Editing a nanobody against an actinomycete NTP transferase domain-containing protein

The surface covered by the binder centred on an exposed helix of the target, an NTP transferase domain-containing protein from Actinomycetes, and extended over the neighbouring strands and loops. It offered small hydrophobic side chains bordered by acidic and basic ones. All structures and binding calls here were predicted computationally, and none was measured.

Target sequence: MRQVVVLCGGAGTRSRQVTSGSQKCMVEVAGAPFLAHVLDVVDQWKPDEVLLLVGHHAEQVVAFATSSERPYRVKYRREASPAGTVGALRAARDLLTSEFLLVLGDVLPPQVDSIWERLAQVAQRTSAAAVMTTAAASQSMDQGNIEVDADLVVSYDKSSPLPLIDRGTRYLQADALDTFSGDDDETFFGSMVPTRALAHVFVEGPVLDVGTPGRRAASSVHAGRVTPCLT

Starting nanobody (VHH) sequence: QVQLQESGGGLVQAGGSLRLSCAASGSIFSSLAAGWYRQAPGKQRELLASIDSSGEIHYADSVKDRFTISRDNAKNTVYLQINSLKPEDTAVYYCNSYQWRGDTQVDKYWGQGTQVTVSS

Backbone model:
Amino acid sequence: MRQVVVLCGGAGTRSRQVTSGSQKCMVEVAGAPFLAHVLDVVDQWKPDEVLLLVGHHAEQVVAFATSSERPYRVKYRREASPAGTVGALRAARDLLTSEFLLVLGDVLPPQVDSIWERLAQVAQRTSAAAVMTTAAASQSMDQGNIEVDADLVVSYDKSSPLPLIDRGTRYLQADALDTFSGDDDETFFGSMVPTRALAHVFVEGPVLDVGTPGRRAASSVHAGRVTPCLT
Amino acid sequence: QVQLQESGGGLVQAGGSLRLSCAASGSIFSSLAAGWYRQAPGKQRELLASIDSSGEIHYADSVKDRFTISRDNAKNTVYLQINSLKPEDTAVYYCNSYQWRGDTQVDKYWGQGTQVTVSS
Repeated sequence: MRQVVVLCGGAGTRSRQVTSGSQKCMVEVAGAPFLAHVLDVVDQWKPDEVLLLVGHHAEQVVAFATSSERPYRVKYRREASPAGTVGALRAARDLLTSEFLLVLGDVLPPQVDSIWERLAQVAQRTSAAAVMTTAAASQSMDQGNIEVDADLVVSYDKSSPLPLIDRGTRYLQADALDTFSGDDDETFFGSMVPTRALAHVFVEGPVLDVGTPGRRAASSVHAGRVTPCLT
Repeated sequence: QVQLQESGGGLVQAGGSLRLSCAASGSIFSSLAAGWYRQAPGKQRELLASIDSSGEIHYADSVKDRFTISRDNAKNTVYLQINSLKPEDTAVYYCNSYQWRGDTQVDKYWGQGTQVTVSS
């Protein structure tokens, strides 16, 4: 069974200035909510189920998802006060399959039809608890924070520039939530590095992140694919 | 166990207005959470406007200057005022309601739809 878990909600409160803002995944890009573009990529992976992890006030996401006729089962988990990305996963533990793909609702997943097979193959040959997708730091507006040796992530560190950046899409074994600590990305996935439990798949091409207002202006859709706008 | 009935569609000239209604019946224990959608022939269904149980409203960018969603909880009815109509607004208009059961289940209810036809 192929489950894709999509994080669609802002976790917690970061600033009182953004409490009235729209959900980042629901910002419109090229005439559609960004989540529509994310799900269009996920559709190509032919999942059996998509689980939407939504914030307590993410009714916008539910209303949108209701309009979509998708070839898979759509399920939801509403979270009152998630403590972060991994905190949302822990709160939804009872809905997770033994292994799944994690997708961020505000970052376009890899437009690679075979991404599931590639991540699963790396997970199998490394016995890693998680496999992340990576990009060259030069392909992103963000500073690189990942270094690898073959299939394995050997450094996950924001304090120094490193050659790779996390693309946001990840394969994860649900049992990893019981084994590794931390409720945010850096703590949780970083805790896997010393035990050689975190692997990666490199994916060519730019990283599209519409989590901030400035990045939304750089996006476009072409032939069912979303591309950064050259500026 | 919620049943929805749309009304208020019809033929209207470009530049005109219509008020669509969605009356809900059955087991409704809180403020109605609902959305208005449309589907033109050969196109996918699109979300136009939604109102949640707390009264928070969202509009698609394509319609937010012309369409207004509102709710009367006493009548279990949701309205869509559609103004400055254009021929490209021609579609079947649907309302949907949904209820959370706990934190994991969303029960969804669709109406049968009402036709809006805008002549040039």

Residues were numbered sequentially along each chain, without an antibody numbering scheme. The nanobody's framework residues Tyr37, Leu47 and Trp110 lay against the target helix, with CDR2 near one end of it and CDR3 reaching across to a strand. Each mutant was made from, and compared with, the working design, meaning the best one so far. Edits always refer to the binder.

1. The first mutant was Ser50Phe + Trp100Glu. Ser50 in CDR2 had only grazed target Ala63, whereas Trp100 in CDR3 had rested against target Val54, Val62, Tyr76 and Arg78. The pair was predicted to be strongly unfavorable for binding, and no reliable complex emerged. Replacing a large ring with a carboxylate in a mostly hydrophobic site was a plausible cause, although Phe50 may also have crowded the helix.

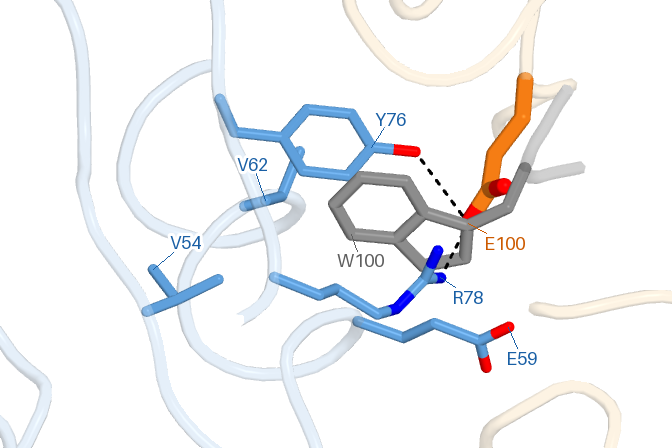
Trp100Glu is shown near target Val54, Glu59, Val62, Tyr76 and Arg78, with the old side chain gray, the new one orange and target residues blue. The close-ups each come from a single predicted structure, whose polar contacts are dashed; only those that persist from model to model count as bonds in the text.

2. In Asp52Leu + Lys108Arg, the CDR2 aspartate had touched target Glu59, and the CDR3 lysine had lain on target Thr66 and hydrogen-bonded to target Tyr76. The computed binding call was a large loss. The mutant could not be placed with confidence, so no contacts explained the result. Arginine preserved the charge, but its broader tip may have fitted poorly, or leucine may have disturbed CDR2.

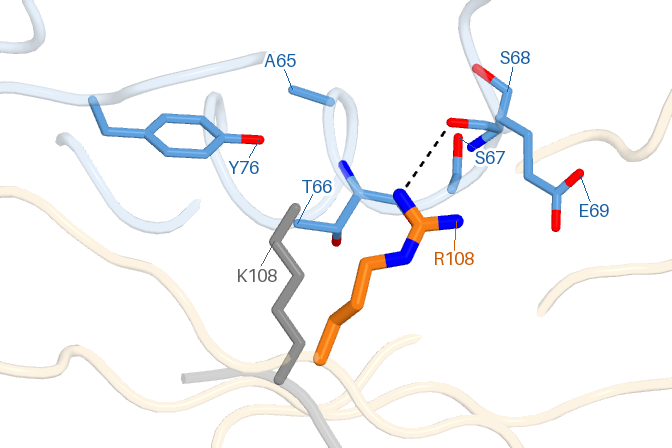
Lys108Arg is shown beside target Thr66, Ser67, Glu69 and Tyr76.

3. Tyr98Phe + Trp100Asp altered both aromatic residues of CDR3. Tyr98 had covered target Glu59, Val62 and Ala63 and hydrogen-bonded to that glutamate, next to the site occupied by Trp100. The change sharply decreased predicted affinity and left the binding mode undefined. Phenylalanine lacked the hydroxyl, but the larger cost probably came from again putting an acid at position 100.

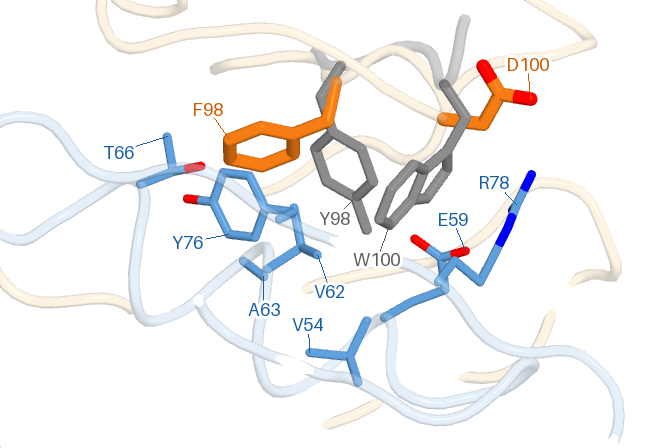
Tyr98Phe + Trp100Asp, overlaid on the earlier design's pose, is shown with target Val54, Glu59, Val62, Ala63, Tyr76 and Arg78.

4. Ser50Glu + Asp52Ser edited the CDR2 residues that had brushed target Ala63 and contacted target Glu59, respectively. It was modelled as highly unfavorable for binding, with no dependable arrangement of the two chains. Glu50 may have forced a long, charged side chain into a space suited to serine, though the edits were not tested separately.

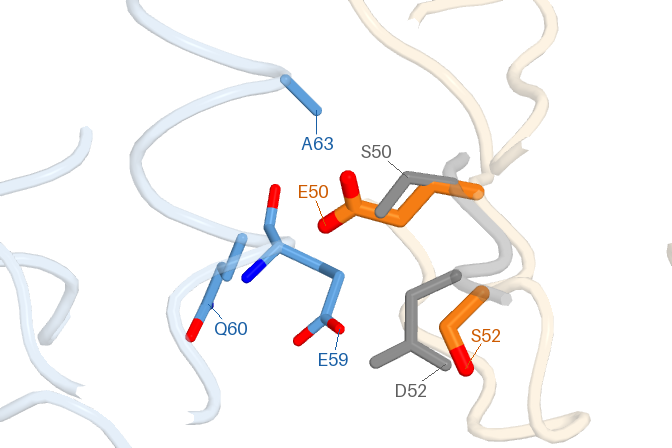
Ser50Glu + Asp52Ser is shown facing target Glu59, Gln60 and Ala63.

5. The next mutant was Asp103Pro + Lys108Phe. Asp103 in CDR3 had touched target Arg77 and held target Arg78 through a salt bridge and a hydrogen bond between backbones, while Lys108 had met target Thr66 and Tyr76. The predicted call was a heavy loss, and the pose was uncertain. Proline, with neither a charge nor an amide hydrogen, could have disrupted the strand contact, and phenylalanine could not reproduce lysine's hydrogen bond.

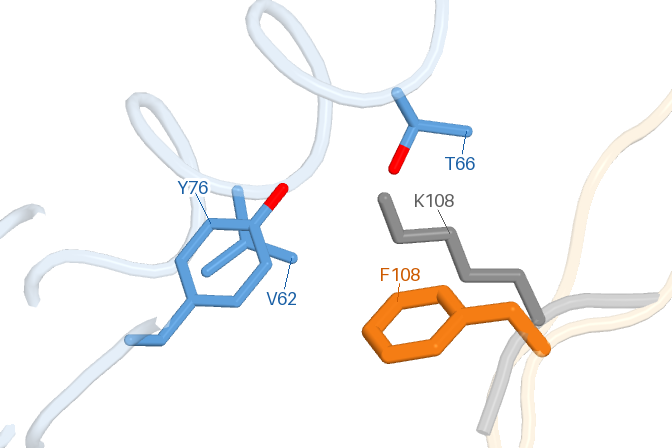
Lys108Phe, overlaid on the earlier design's pose, is shown with target Val62, Thr66 and Tyr76.

6. Asn96Asp + Val106Trp changed two CDR3 residues, an asparagine at the fringe of target Thr66 and a valine nestled against target Val62 and Tyr76. Computed affinity fell steeply, and no convincing complex formed. Tryptophan may have been too large for the valine's site, and Asp96 may have carried an unpaired charge into the interface.

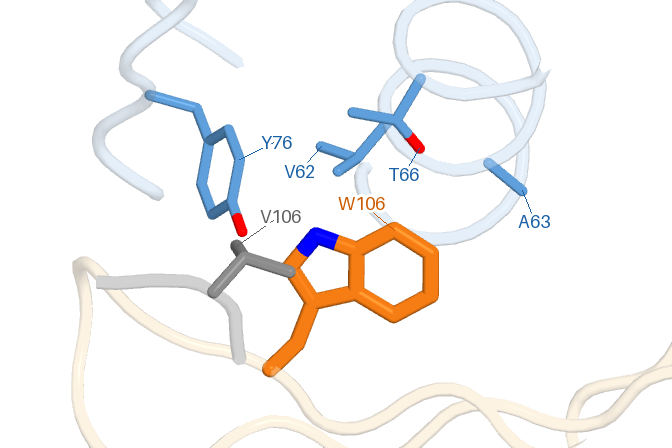
Val106Trp is shown among target Val62, Ala63, Thr66 and Tyr76.

7. Gly102Gln + Thr104Gln lay at the tip of CDR3, where the glycine backbone had hydrogen-bonded to target Arg78 and the threonine had touched target Arg77 and Leu95. The pair was predicted to be unfavorable for binding, though less severely than the preceding mutants. Its placement was also unreliable. The turn may have required a backbone conformation that glycine adopts more readily than glutamine.

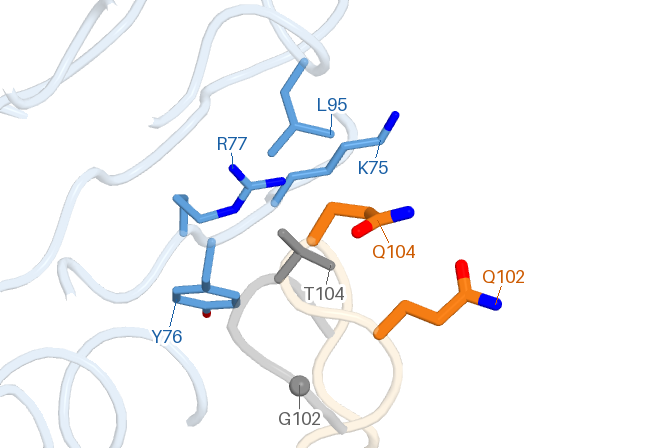
Gly102Gln + Thr104Gln is shown near target Lys75, Tyr76, Arg77 and Leu95.

8. In His58Tyr + Asn96Leu, the CDR2 histidine had contacted only target Gln60, and the asparagine had scarcely reached target Thr66. The computed binding call was a large gain, and this mutant became the working design. Tyr58 retained Gln60, extended to target Met26 and hydrogen-bonded to target Glu28, although the backbone of binder Asp61 lost its bond to that glutamate. Leu96 settled against target Thr66. Both edits appeared to fill underused space, and neither could be credited alone.

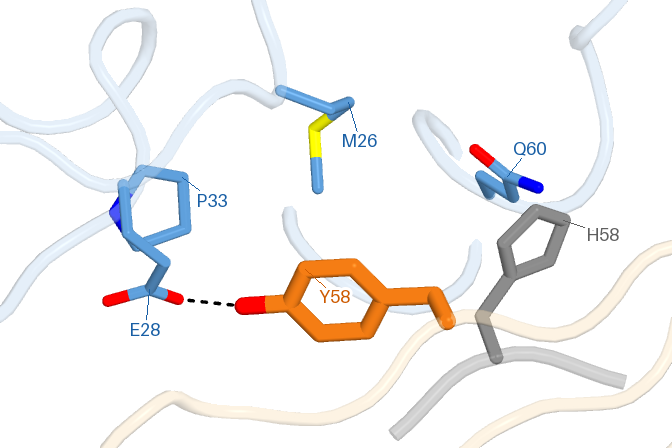
His58Tyr is shown with target Met26, Glu28, Pro33 and Gln60.

9. Asp103Gly + Lys108Ile replaced the aspartate paired with target Arg78 and the lysine, which now hydrogen-bonded to target Thr66. The change greatly decreased predicted affinity, and no trustworthy pose remained. Neither polar side-chain interaction could have survived. As this was the third poor mutant involving Lys108, that residue was a reasonable suspect.

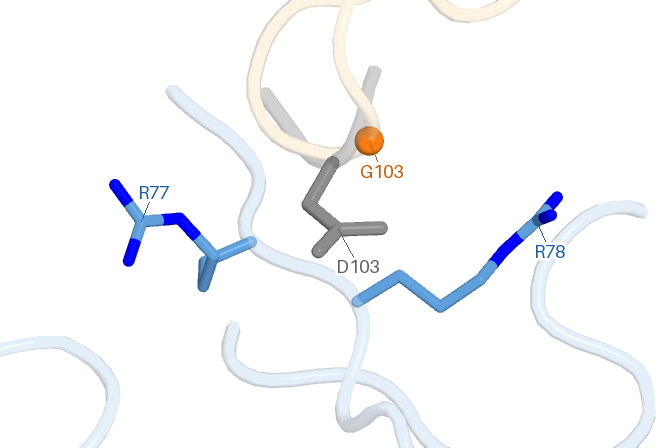
Asp103Gly is shown beside target Arg77 and Arg78.

10. Tyr58His + Thr104Arg reverted the tyrosine that spanned target Met26, Glu28 and Gln60, and replaced a threonine now only loosely touching target Tyr76, Arg77 and Leu95. It was modelled as unfavorable for binding. His58 hydrogen-bonded to target Gln60 but reached neither Met26 nor Glu28. Arg104 formed a salt bridge with target Asp94 and touched target Leu95, yet sat near the like charge of target Arg77, while binder Asp103 switched its salt bridge from Arg78 to Arg77. The new ion pair apparently did not repay the shorter reach and repulsion.

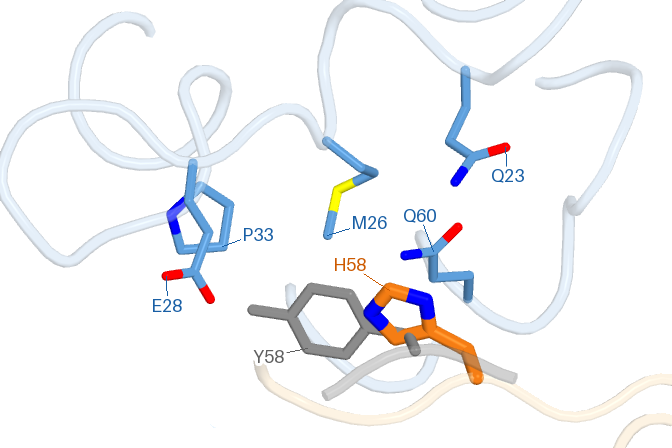
Tyr58His is shown with target Gln23, Met26, Glu28, Pro33 and Gln60.

11. Tyr58Ala + Trp100Glu removed the ring over target Met26 and Gln60 together with the one against target Val54, Ala58, Val62, Tyr76 and Arg78. The predicted call was a severe loss, with no well-defined complex. Stripping aromatic surface from two separate patches probably left too little to anchor the nanobody.

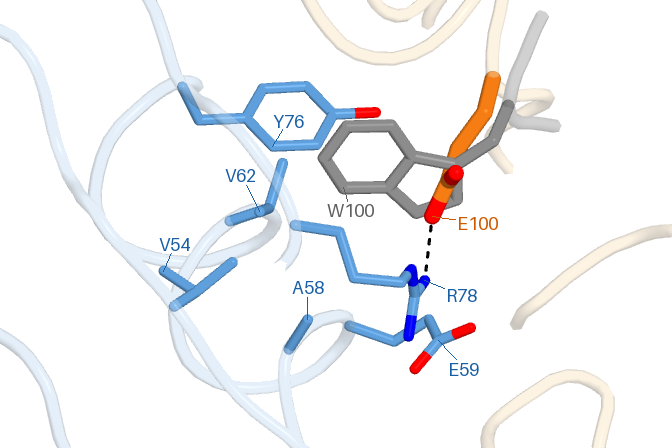
Trp100Glu is shown amid target Val54, Ala58, Glu59, Val62, Tyr76 and Arg78.

12. In Asp52Leu + Tyr58Thr, the aspartate had lain against the similarly charged target Glu59, and the tyrosine had bridged target Met26, Glu28 and Gln60. The change markedly decreased computed affinity. Leu52 touched target Glu59 and Gln60, but Thr58 only skimmed the latter. Binder Glu56 also lost its hydrogen bond to target His57, and binder Asp61 its contact with target Glu28. Any relief of repulsion was probably outweighed by the loosening of this side of the interface.

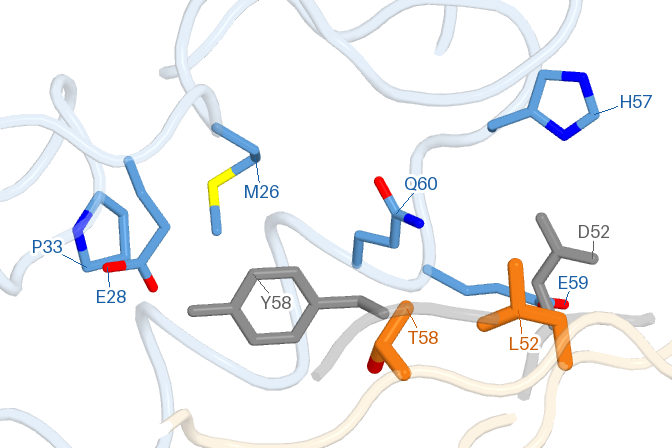
Asp52Leu + Tyr58Thr is shown with target Met26, Glu28, His57, Glu59 and Gln60.

13. Tyr58Arg + Tyr59Ser exchanged the same bridging tyrosine and its CDR2 neighbour, which had made no persistent target contact. The pair was predicted to be roughly neutral for binding and was not carried forward. Arg58 lay along target Met26, hydrogen-bonded to its backbone and formed a salt bridge with target Glu28. Ser59 stayed clear of the target, and binder Asp52 gained a hydrogen bond to target His57. Position 58 thus seemed to need length and a hydrogen-bond donor more than a ring.

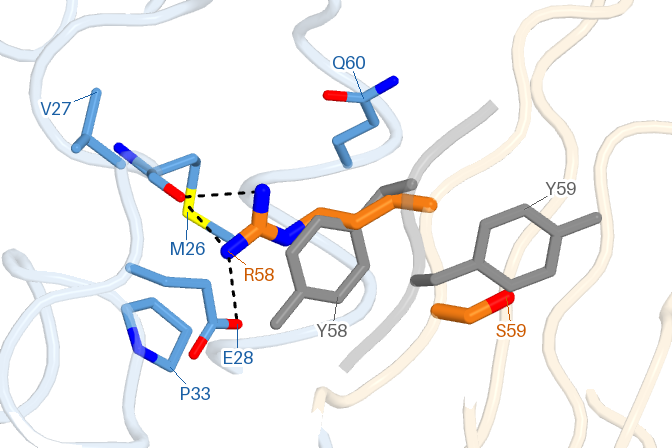
Tyr58Arg + Tyr59Ser is shown near target Met26, Val27, Glu28, Pro33 and Gln60.

14. Tyr58Val + Lys108Thr put short, branched residues in place of the hydrogen-bond partners of target Glu28 and Thr66. The computed binding call was a large loss, and the mutant found no credible position on the target. Both replacements were probably too short to maintain the original contacts.

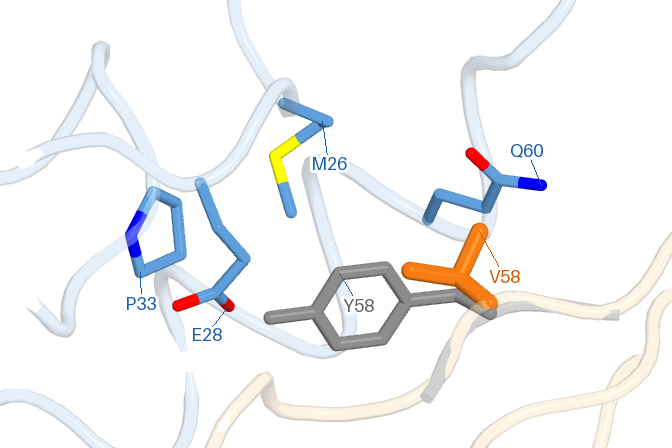
Tyr58Val, overlaid on the earlier design's pose, is shown with target Met26, Glu28, Pro33 and Gln60.

15. Tyr98Gly + Lys108Ala trimmed two CDR3 residues facing the target helix, the tyrosine on its Glu59 and Ala63 and the lysine on its Thr66. Predicted affinity dropped sharply, and the complex could not be modelled reliably. Much of the helix was presumably left uncovered, and glycine may have loosened the loop.

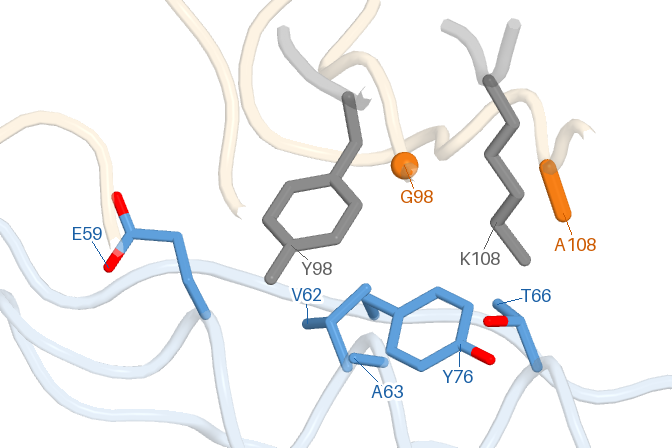
Tyr98Gly + Lys108Ala is shown with target Glu59, Val62, Ala63, Thr66 and Tyr76.

16. Tyr98Trp + Asp103Gly changed the ring over target Glu59 and Ala63 and the aspartate bound to target Arg78. It was modelled as favorable for binding and became the working design. Trp98 added contact with target Val62 and a hydrogen bond to target Glu59. Gly103 kept the backbone pairing with target Arg78, but the salt bridge and the bond from binder Gly102 disappeared. Elsewhere, binder Ala33 met target Glu59, Thr104 settled on target Leu95, Asp61 regained its bond to target Glu28, and Asp52 no longer showed a close charge conflict with target Glu59. The larger ring was the likelier source of the gain, and the tolerance of Gly103 pointed to Lys108Ile as the problem in mutant 9.

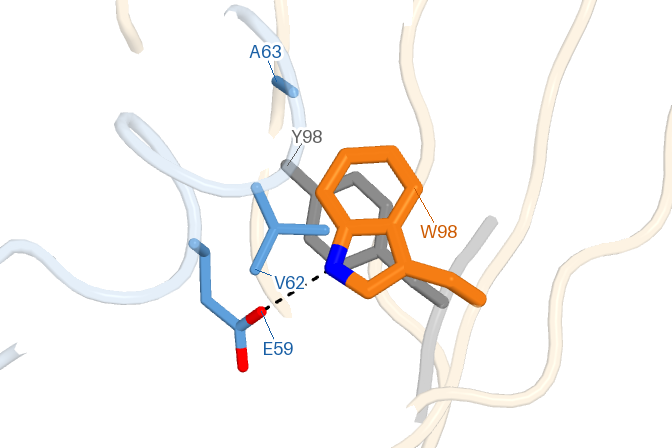
Tyr98Trp is shown against target Glu59, Val62 and Ala63.

17. Asp52Ser + Gly103Asp replaced the aspartate beside target Glu59 and reverted the glycine that had held target Arg78 by backbone alone. The predicted binding call was a gain, and the mutant became the working design. Ser52 kept the contact with target Glu59 without a negative charge. Asp103 touched both target arginines and restored the salt bridge to Arg78, and the bond from binder Gly102 returned. Better charge matching at either site could have contributed, and Glu50 now looked the likelier liability in mutant 4.

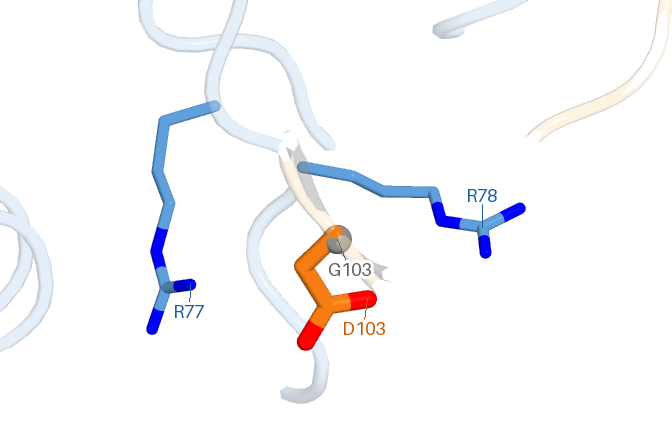
Gly103Asp is shown beside target Arg77 and Arg78.

The best design overall was mutant 17, which differed from the start by Asp52Ser + His58Tyr + Asn96Leu + Tyr98Trp. Its interface was modelled with confidence, and it was predicted to bind far better than the starting nanobody.

Final sequence: QVQLQESGGGLVQAGGSLRLSCAASGSIFSSLAAGWYRQAPGKQRELLASISSSGEIYYADSVKDRFTISRDNAKNTVYLQINSLKPEDTAVYYCLSWQWRGDTQVDKYWGQGTQVTVSS

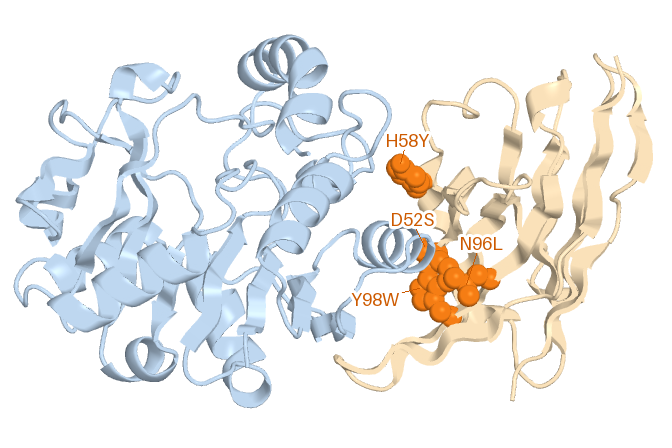
The whole final complex is shown with the target pale blue, the binder pale orange and the side chains that differ from the start as orange spheres.

Because edits came in pairs, the preferences of single positions remained inferences. The predictions favored tryptophans at binder positions 98 and 100, covering the target's hydrophobic patch around Val54, Val62, Ala63 and Tyr76 while donating hydrogen bonds to its Glu59. At position 58 they favored a long donor, tyrosine or arginine, able to reach target Met26 and Glu28. Target Thr66 was best served by Leu96 and Lys108, and target Arg78 by the backbone of Gly102 and Asp103, with the salt bridge apparently useful but dispensable. A small, neutral serine suited position 52, and the unedited Tyr37, Leu47 and Trp110 continued to hold the helix.

The predictions argued against an acid at position 100, short side chains at 58, glycine at 98 and proline at 103. Added bulk at 50, 102, 104 or 106 appeared only in mutants predicted to bind worse, as did every replacement of Lys108, even arginine. In these models, the target was best matched by large rings on its central patch and by polar groups that reached their partners at the rim.